Scientist: The target is a bacterial iron-binding zinc finger of the CDGSH type.

Target sequence: MEEPERPQLSPYQVELEEGKRYAWCRCGRSEKQPFCDGKHAGTGIEPLLFTAERTETALLCGCKDTGDPPYCDGSHLMLF

Starting minibinder: SRRRQIRLIARFIEYLMRQFEEGRLSRDVVEEGATELEKEITDPILKRILVEFAELLEMLLSAPNPSYRQIRRIMERVLEMLRAMAQ

A model of the two together, with the target as the first chain:
């Protein structure tokens, strides 16, 4: 199983829609960050599937080190 | 000292959490408080943590419909990490 790549430390701002399903990129290889585009294939790392419970603006993890996936919790601040 | 500066940032976050609980947290509260506190922070890593933390909150608080759960979670997590650093 490979280590996730880290496309950026800071999170991605996204607009989530209540009831919509998303696939958050966990492997870091997607060219459509922060969402899965299938490039996780062969890594042993799967995207995180989730349904947005509310229509809201959120920050999704870019460093792939969050303690609250797929959401940024500020953990990347400790990587400086 | 570096430990003192860590505690200053932790107290700032505690202040922000109180404002959030009382429905008074805004982008301006975060920006103004962080700008003033930055004057007391000389450690370059701690300064970057303060500035970047404030930017996260400001981005969310500037949005018309932000994830308030995430705003709380970021404050709680960063406070937890700062308290651990001050040990």
């Amino acid at each position: 199983m490979e280590e996730p790549e880290r496309p950026q430390l800071s999170p991605y701002q996204v607009e989530l829609e209540e009831g919509k399903r998303y696939a958050w990129c966990r492997c870091g290889r997607s060219e459509k960050q922060p969402f899965c585009d299938g490039k996780h294939a062969g890594t042993g790392i799967e995207p995180l599937l989730f349904t947005a419970e509310r229509t809201e603006t959120a920050l999704l993890c870019g460093c792939k080190d969050t303690g609250d996936p797929p959401y940024c919790d500020g953990s990347h601040l400790m990587l400086f | 000292s570096r430990r003192r500066q860590i505690r200053l940032i932790a107290r700032f976050i505690e202040y922000l959490m109180r404002q959030f609980e009382e429905g008074r947290l805004s982008r301006d509260v975060v920006e103004e408080g962080a700008t003033e506190l930055e004057k007391e922070i000389t450690d370059p890593i701690l300064k970057r943590i303060l500035v970047e933390f404030a930017e996260l909150l400001e981005m969310l608080l500037s949005a018309p419909n932000p994830s308030y759960r995430q705003i709380r979670r970021i404050m709680e997590r960063v406070l937890e990490m700062l308290r651990a650093m001050a040990q």

Colleague: The structures and binding effects here, however plausible, are computed predictions and not measurements.

Scientist: Should I prioritize the binder mutant with Glu52Met and Leu56Phe?

Colleague: No, predicted binding falls. Both sit in helix 3. Met52 keeps the target's Leu77 but loses its Phe80, while Phe56 trades the target's Leu59 for Cys72. Either lost hydrophobic contact could matter.

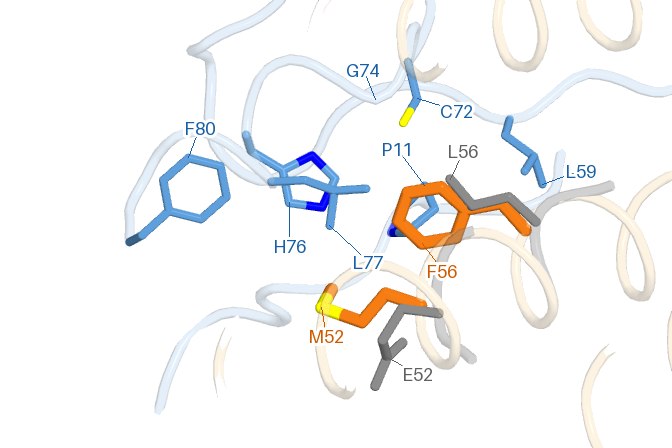
Leu56Phe and Glu52Met near the target's Pro11, Leu59, Leu77 and Phe80, with old side chains gray, new ones orange and target residues blue. Throughout, dashed lines are the polar contacts of just the one model drawn; the text counts only contacts that most of the models share.

Scientist: Does Arg48Asn with Leu56Tyr hold the target more firmly than the baseline?

Colleague: No, far less firmly, with no reliable complex predicted. Arg48 in helix 3 originally rests against the target's Phe80, and Leu56 against its Pro11, Leu59 and His76. Asparagine may be too short, or tyrosine too bulky.

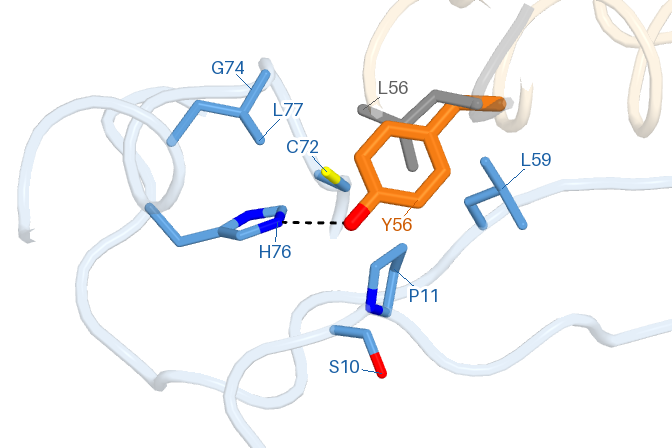
Leu56Tyr beside the target's Pro11, Leu59 and His76.

Scientist: Do Glu52Tyr and Asn65Thr leave binding unchanged?

Colleague: No, modelled binding goes down. Tyr52 and the binder's Ile49 both lose the target's Phe80. In the binder's loop, Thr65 keeps the backbone hydrogen bond to target Thr57 but drops the bond to Thr55.

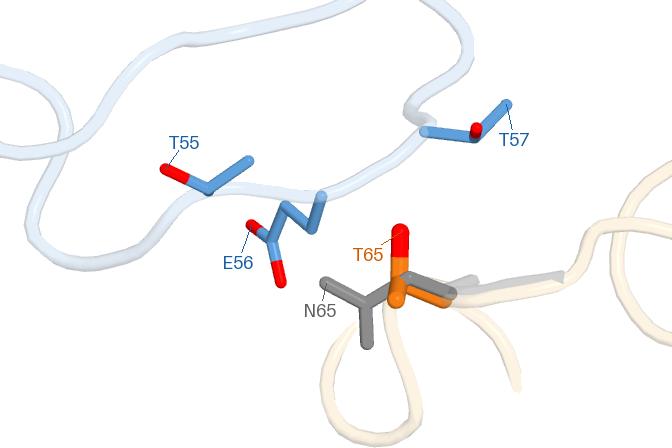
Asn65Thr beside the target's Thr55, Glu56 and Thr57.

Scientist: Rate Phe53Asn with Gln70Glu as positive, negative or null for affinity.

Colleague: Strongly negative, most likely; the model cannot place the binder confidently. Phe53 in helix 3 only grazes the target's Leu77, but Gln70 in helix 4 hydrogen-bonds to the target backbone at Leu59 and Cys72. Glutamate cannot donate such bonds, which may contribute.

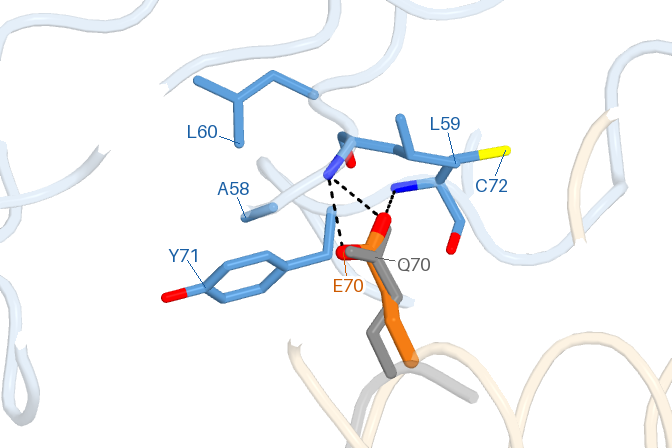
Gln70Glu beside the target's Leu59, Tyr71 and Cys72.

Scientist: Are Ile49Ala and Leu56Gln bad news for binding?

Colleague: Yes, very bad news in the prediction, which gives no trustworthy arrangement. Ile49 in helix 3 normally covers the target's Met78 and Phe80. Shrinking it while making Leu56 polar plausibly strips away too much hydrophobic surface.

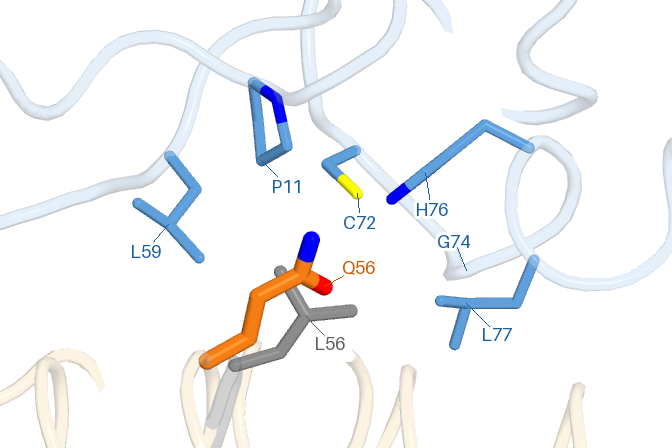
Leu56Gln beside the target's Pro11, Leu59 and His76.

Scientist: Should I prioritize Leu56Asp with Ala84Gln?

Colleague: No, binding is expected to fall. Asp56 stays against the target's Pro11 and Leu59 and hydrogen-bonds to its His76, but burying a charge there may be costly. The binder's Ile49 and Glu52 also lose target Phe80, although Ile45 picks it up. Position 84 in helix 4 makes no lasting contact either way.

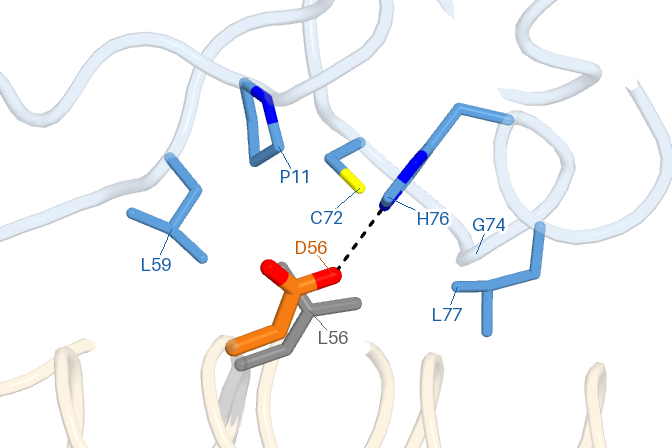
Leu56Asp beside the target's Pro11, Leu59 and His76.

Scientist: I'm curious whether Phe53Tyr with Gln70Asn grips more firmly than the baseline.

Colleague: Yes, more firmly by prediction, so this mutant becomes the baseline. Tyr53 settles against the target's Leu77, which phenylalanine only brushes. Asn70 gives up some packing but keeps the hydrogen bonds to the target backbone at Leu59 and Cys72, so a shorter amide apparently suffices. The binder's Val78 also reaches target Gly74. Neither substitution can take sole credit.

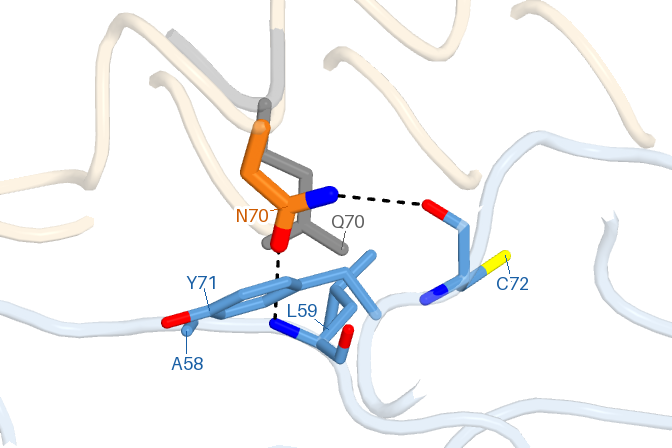
Gln70Asn beside the target's Leu59, Tyr71 and Cys72.

Scientist: Does reverting with Tyr53Phe, while adding Leu56Glu, leave binding unchanged?

Colleague: No, computed binding goes down. Both positions loosen their contact with the target's Leu77. Like aspartate, Glu56 hydrogen-bonds to target His76, and again that seems a poor exchange for a nonpolar side chain.

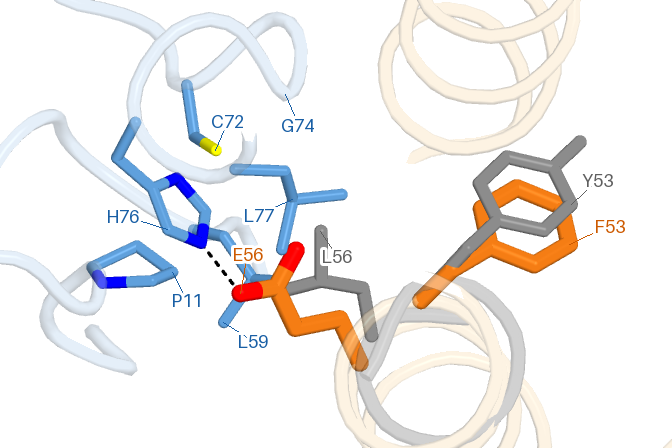
Leu56Glu and Tyr53Phe near the target's Pro11, His76 and Leu77.

Scientist: How would you rate Arg48Phe with Ile74Asp?

Colleague: Strongly negative, most likely, with no dependable binding mode. Ile74 in helix 4 lies against the target's Asp73, so aspartate would put like charges together. Replacing Arg48 beside target Phe80 may also contribute.

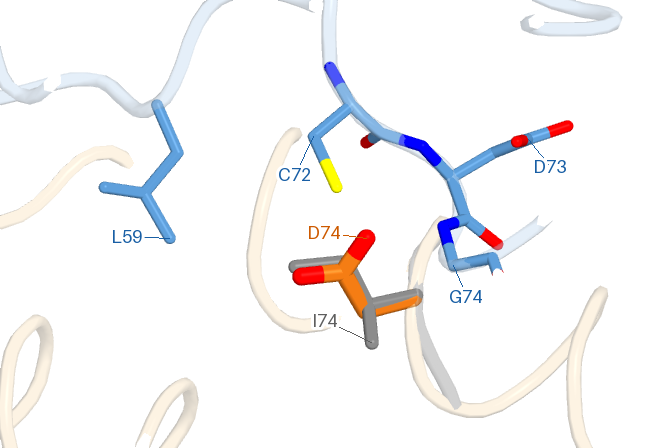
Ile74Asp beside the target's Cys72, Asp73 and Gly74.

Scientist: Is Leu60Gln with Ser67Thr bad news?

Colleague: Yes, predicted binding weakens. Gln60 in helix 3 gains a hydrogen bond to the backbone of target Thr57, but both it and the loop residue Thr67 lose target Ala58. The binder's Arg69 also switches its salt bridge from target Asp68 to Glu56. The original pair may fit this strand more snugly.

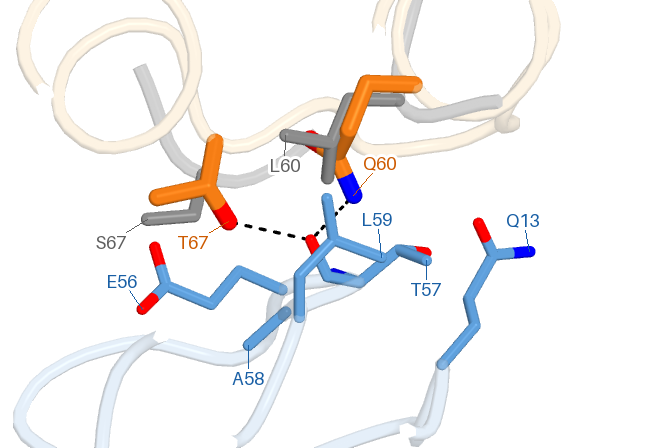
Ser67Thr and Leu60Gln along the target's Glu56, Thr57, Ala58 and Leu59.

Scientist: Should I prioritize Glu52Leu, Val78Tyr and Met81Phe together?

Colleague: No, modelled binding falls. Leu52 gains contact with the target's Leu77, but in helix 4 both new rings meet its Met78, giving up Gly74 and Ser75. The binder's Met85 loses target Met78, perhaps crowded out.

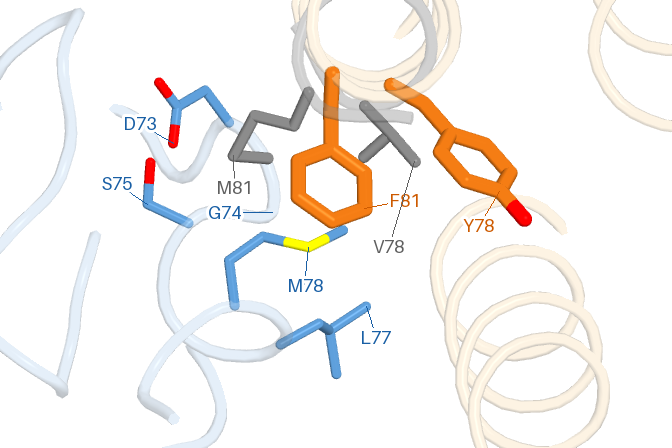
Met81Phe and Val78Tyr near the target's Gly74, Ser75 and Met78.

Scientist: Would Arg48Glu, Glu52His and Tyr53Asn bind more firmly than the baseline?

Colleague: No, far less firmly, by prediction. His52 gains a hydrogen bond to the target's His76, but Glu48 leaves its Phe80 and Asn53 only skims its Leu77. The binder's Leu56, Val78 and Met85 lose contacts too, suggesting a broadly loosened interface.

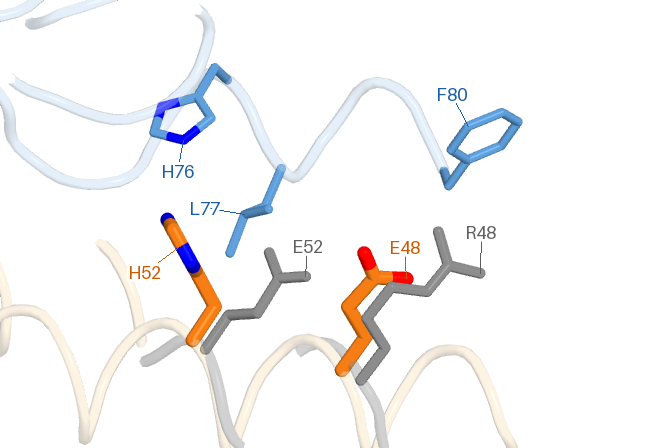
Glu52His and Arg48Glu near the target's His76, Leu77 and Phe80.

Scientist: Do Ile49Tyr and Arg69His leave binding unchanged?

Colleague: No, expected binding goes down. Tyr49 shifts from the target's Met78 to Leu77. His69 in helix 4 stays against target Tyr71, but the salt bridge to Asp68 becomes a hydrogen bond, probably weaker because histidine is mostly neutral.

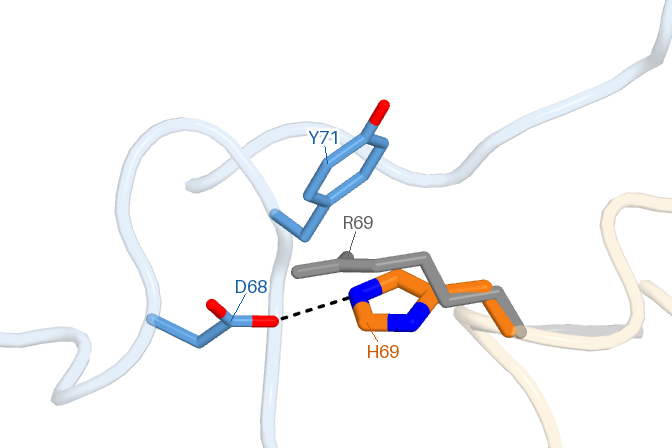
Arg69His beside the target's Asp68 and Tyr71.

Scientist: Rate Asn65Lys with Arg77His for affinity.

Colleague: Positive, most likely, and this mutant becomes the baseline. His77 in helix 4 replaces a salt bridge to the target's Asp73 with hydrogen bonds to its side chain and backbone, and also touches target Ser75. That closer fit may help. Lys65 keeps the backbone pairing with target Thr57 and loses the bond to Thr55, which therefore seems dispensable.

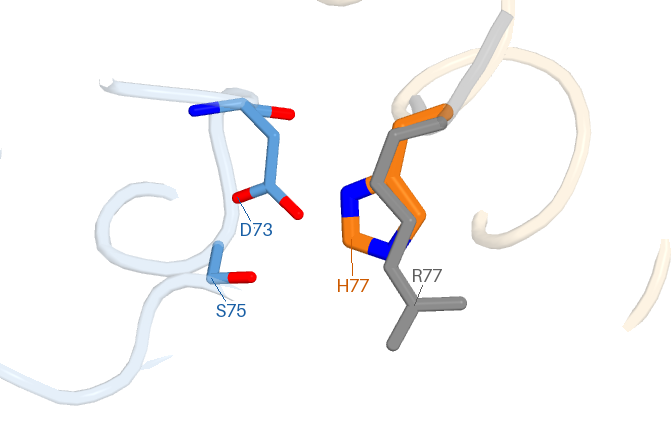
Arg77His beside the target's Asp73 and Ser75.

Scientist: Are Ala63Ser, Arg73Lys and Leu82Arg bad news?

Colleague: No, neither good nor bad in the model, so the baseline stays. Ser63 in the loop adds a hydrogen bond to target Thr57. In helix 4, Lys73 keeps arginine's contact with target Asp68, and Arg82 loses only a faint touch on target Met78.

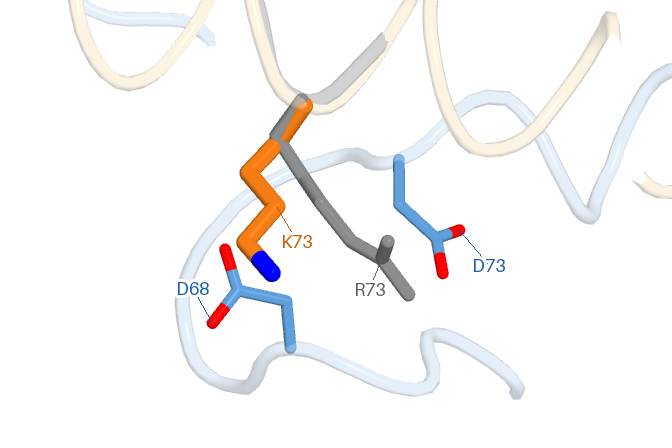
Arg73Lys near the target's Asp68 and Asp73.

Scientist: Should I prioritize His77Lys with Met81Tyr?

Colleague: No particular reason; predicted binding is about the same. Lys77 still touches the target's Asp73, without histidine's hydrogen bonds. Tyr81 keeps the target's Ser75 and Met78, though the binder's Met85 loses the latter. The contacts don't explain why these losses are tolerated.

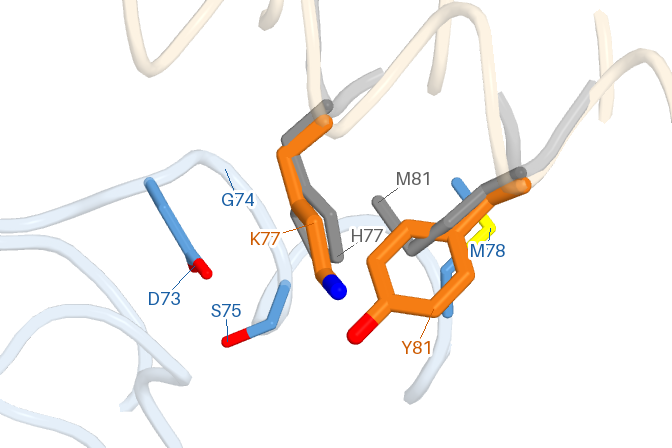
Met81Tyr and His77Lys near the target's Asp73, Ser75 and Met78.

Scientist: Does Leu56Trp with Met59Ser hold the target more firmly?

Colleague: No, computed binding is far weaker. Trp56 reaches the target's Ser10 but loses its His76, suggesting the ring is too large to sit as leucine does. Ser59 in helix 3 swaps packing against target Gln13 for a hydrogen bond, offering much less surface.

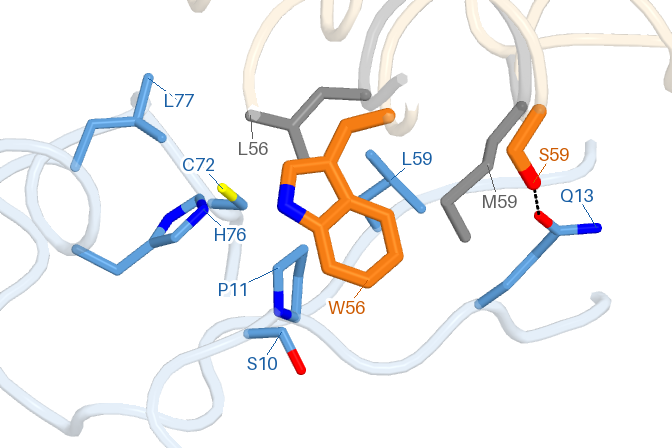
Leu56Trp and Met59Ser near the target's Ser10, Gln13 and His76.

Scientist: Do Leu56Met, Met59Tyr and Val78Thr leave binding unchanged?

Colleague: No, predicted binding goes up, making this the baseline. Met56 keeps the target's Pro11, Leu59 and His76 and adds Leu77, perhaps through its flexibility. Tyr59 spreads from target Gln13 across Thr57 and Leu59, while Thr78 has only light contact around target Gly74. The binder's Glu52 also gains hydrogen bonds to target Ser10 and His76. The gain belongs to the combination.

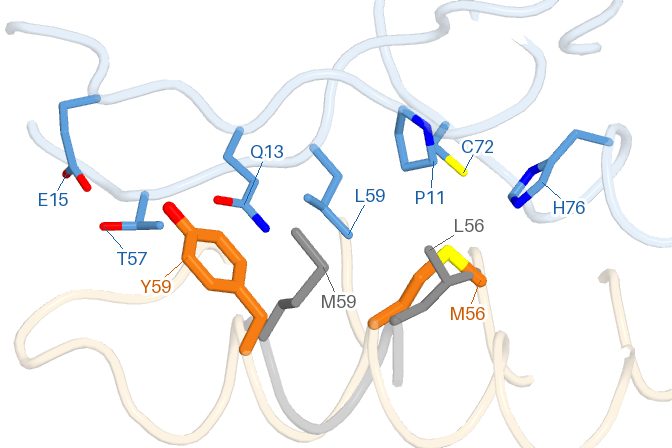
Leu56Met and Met59Tyr near the target's Pro11, Gln13, Thr57, Leu59 and His76.

Scientist: Which design is best overall?

Colleague: That last mutant, predicted to bind far better than the start, with a confidently modelled interface. It carries Phe53Tyr, Leu56Met, Met59Tyr, Asn65Lys, Gln70Asn, Arg77His and Val78Thr.

Final sequence: SRRRQIRLIARFIEYLMRQFEEGRLSRDVVEEGATELEKEITDPILKRILVEYAEMLEYLLSAPKPSYRNIRRIMEHTLEMLRAMAQ

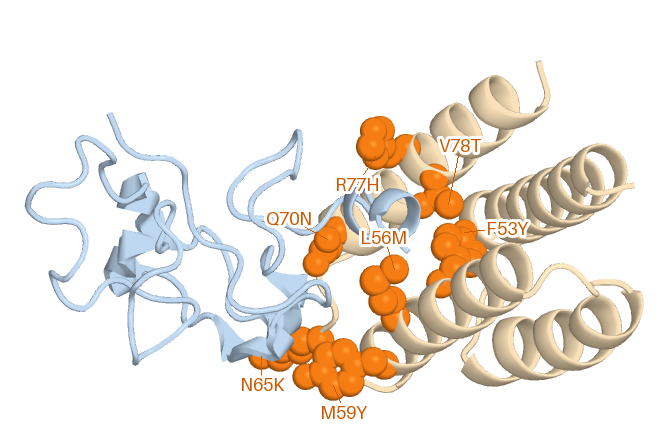
The final complex, with the target pale blue, the binder pale orange and side chains that differ from the start as orange spheres.

Scientist: What does this target want from a binder?

Colleague: The predictions favor a flexible, nonpolar side chain at binder position 56, against the target's Pro11, Leu59 and His76. Around it, they favor Tyr53 on target Leu77, Tyr59 and Leu60 along the target's Thr57 to Leu59 strand, and Arg48, Ile49 and Glu52 covering target Phe80.

The binder's loop pairs its backbone with target Thr57. In helix 4, the favored pattern is an amide at 70 bonding to the target backbone, Arg69 facing target Asp68, Ile74 and His77 against target Asp73, and methionines at 81 and 85 on target Met78.

The predictions argue against aromatic or polar residues at binder position 56, acids at 70 or 74, and shrinking 49 or 53. Since substitutions always come in groups here, these single-position preferences are inferences.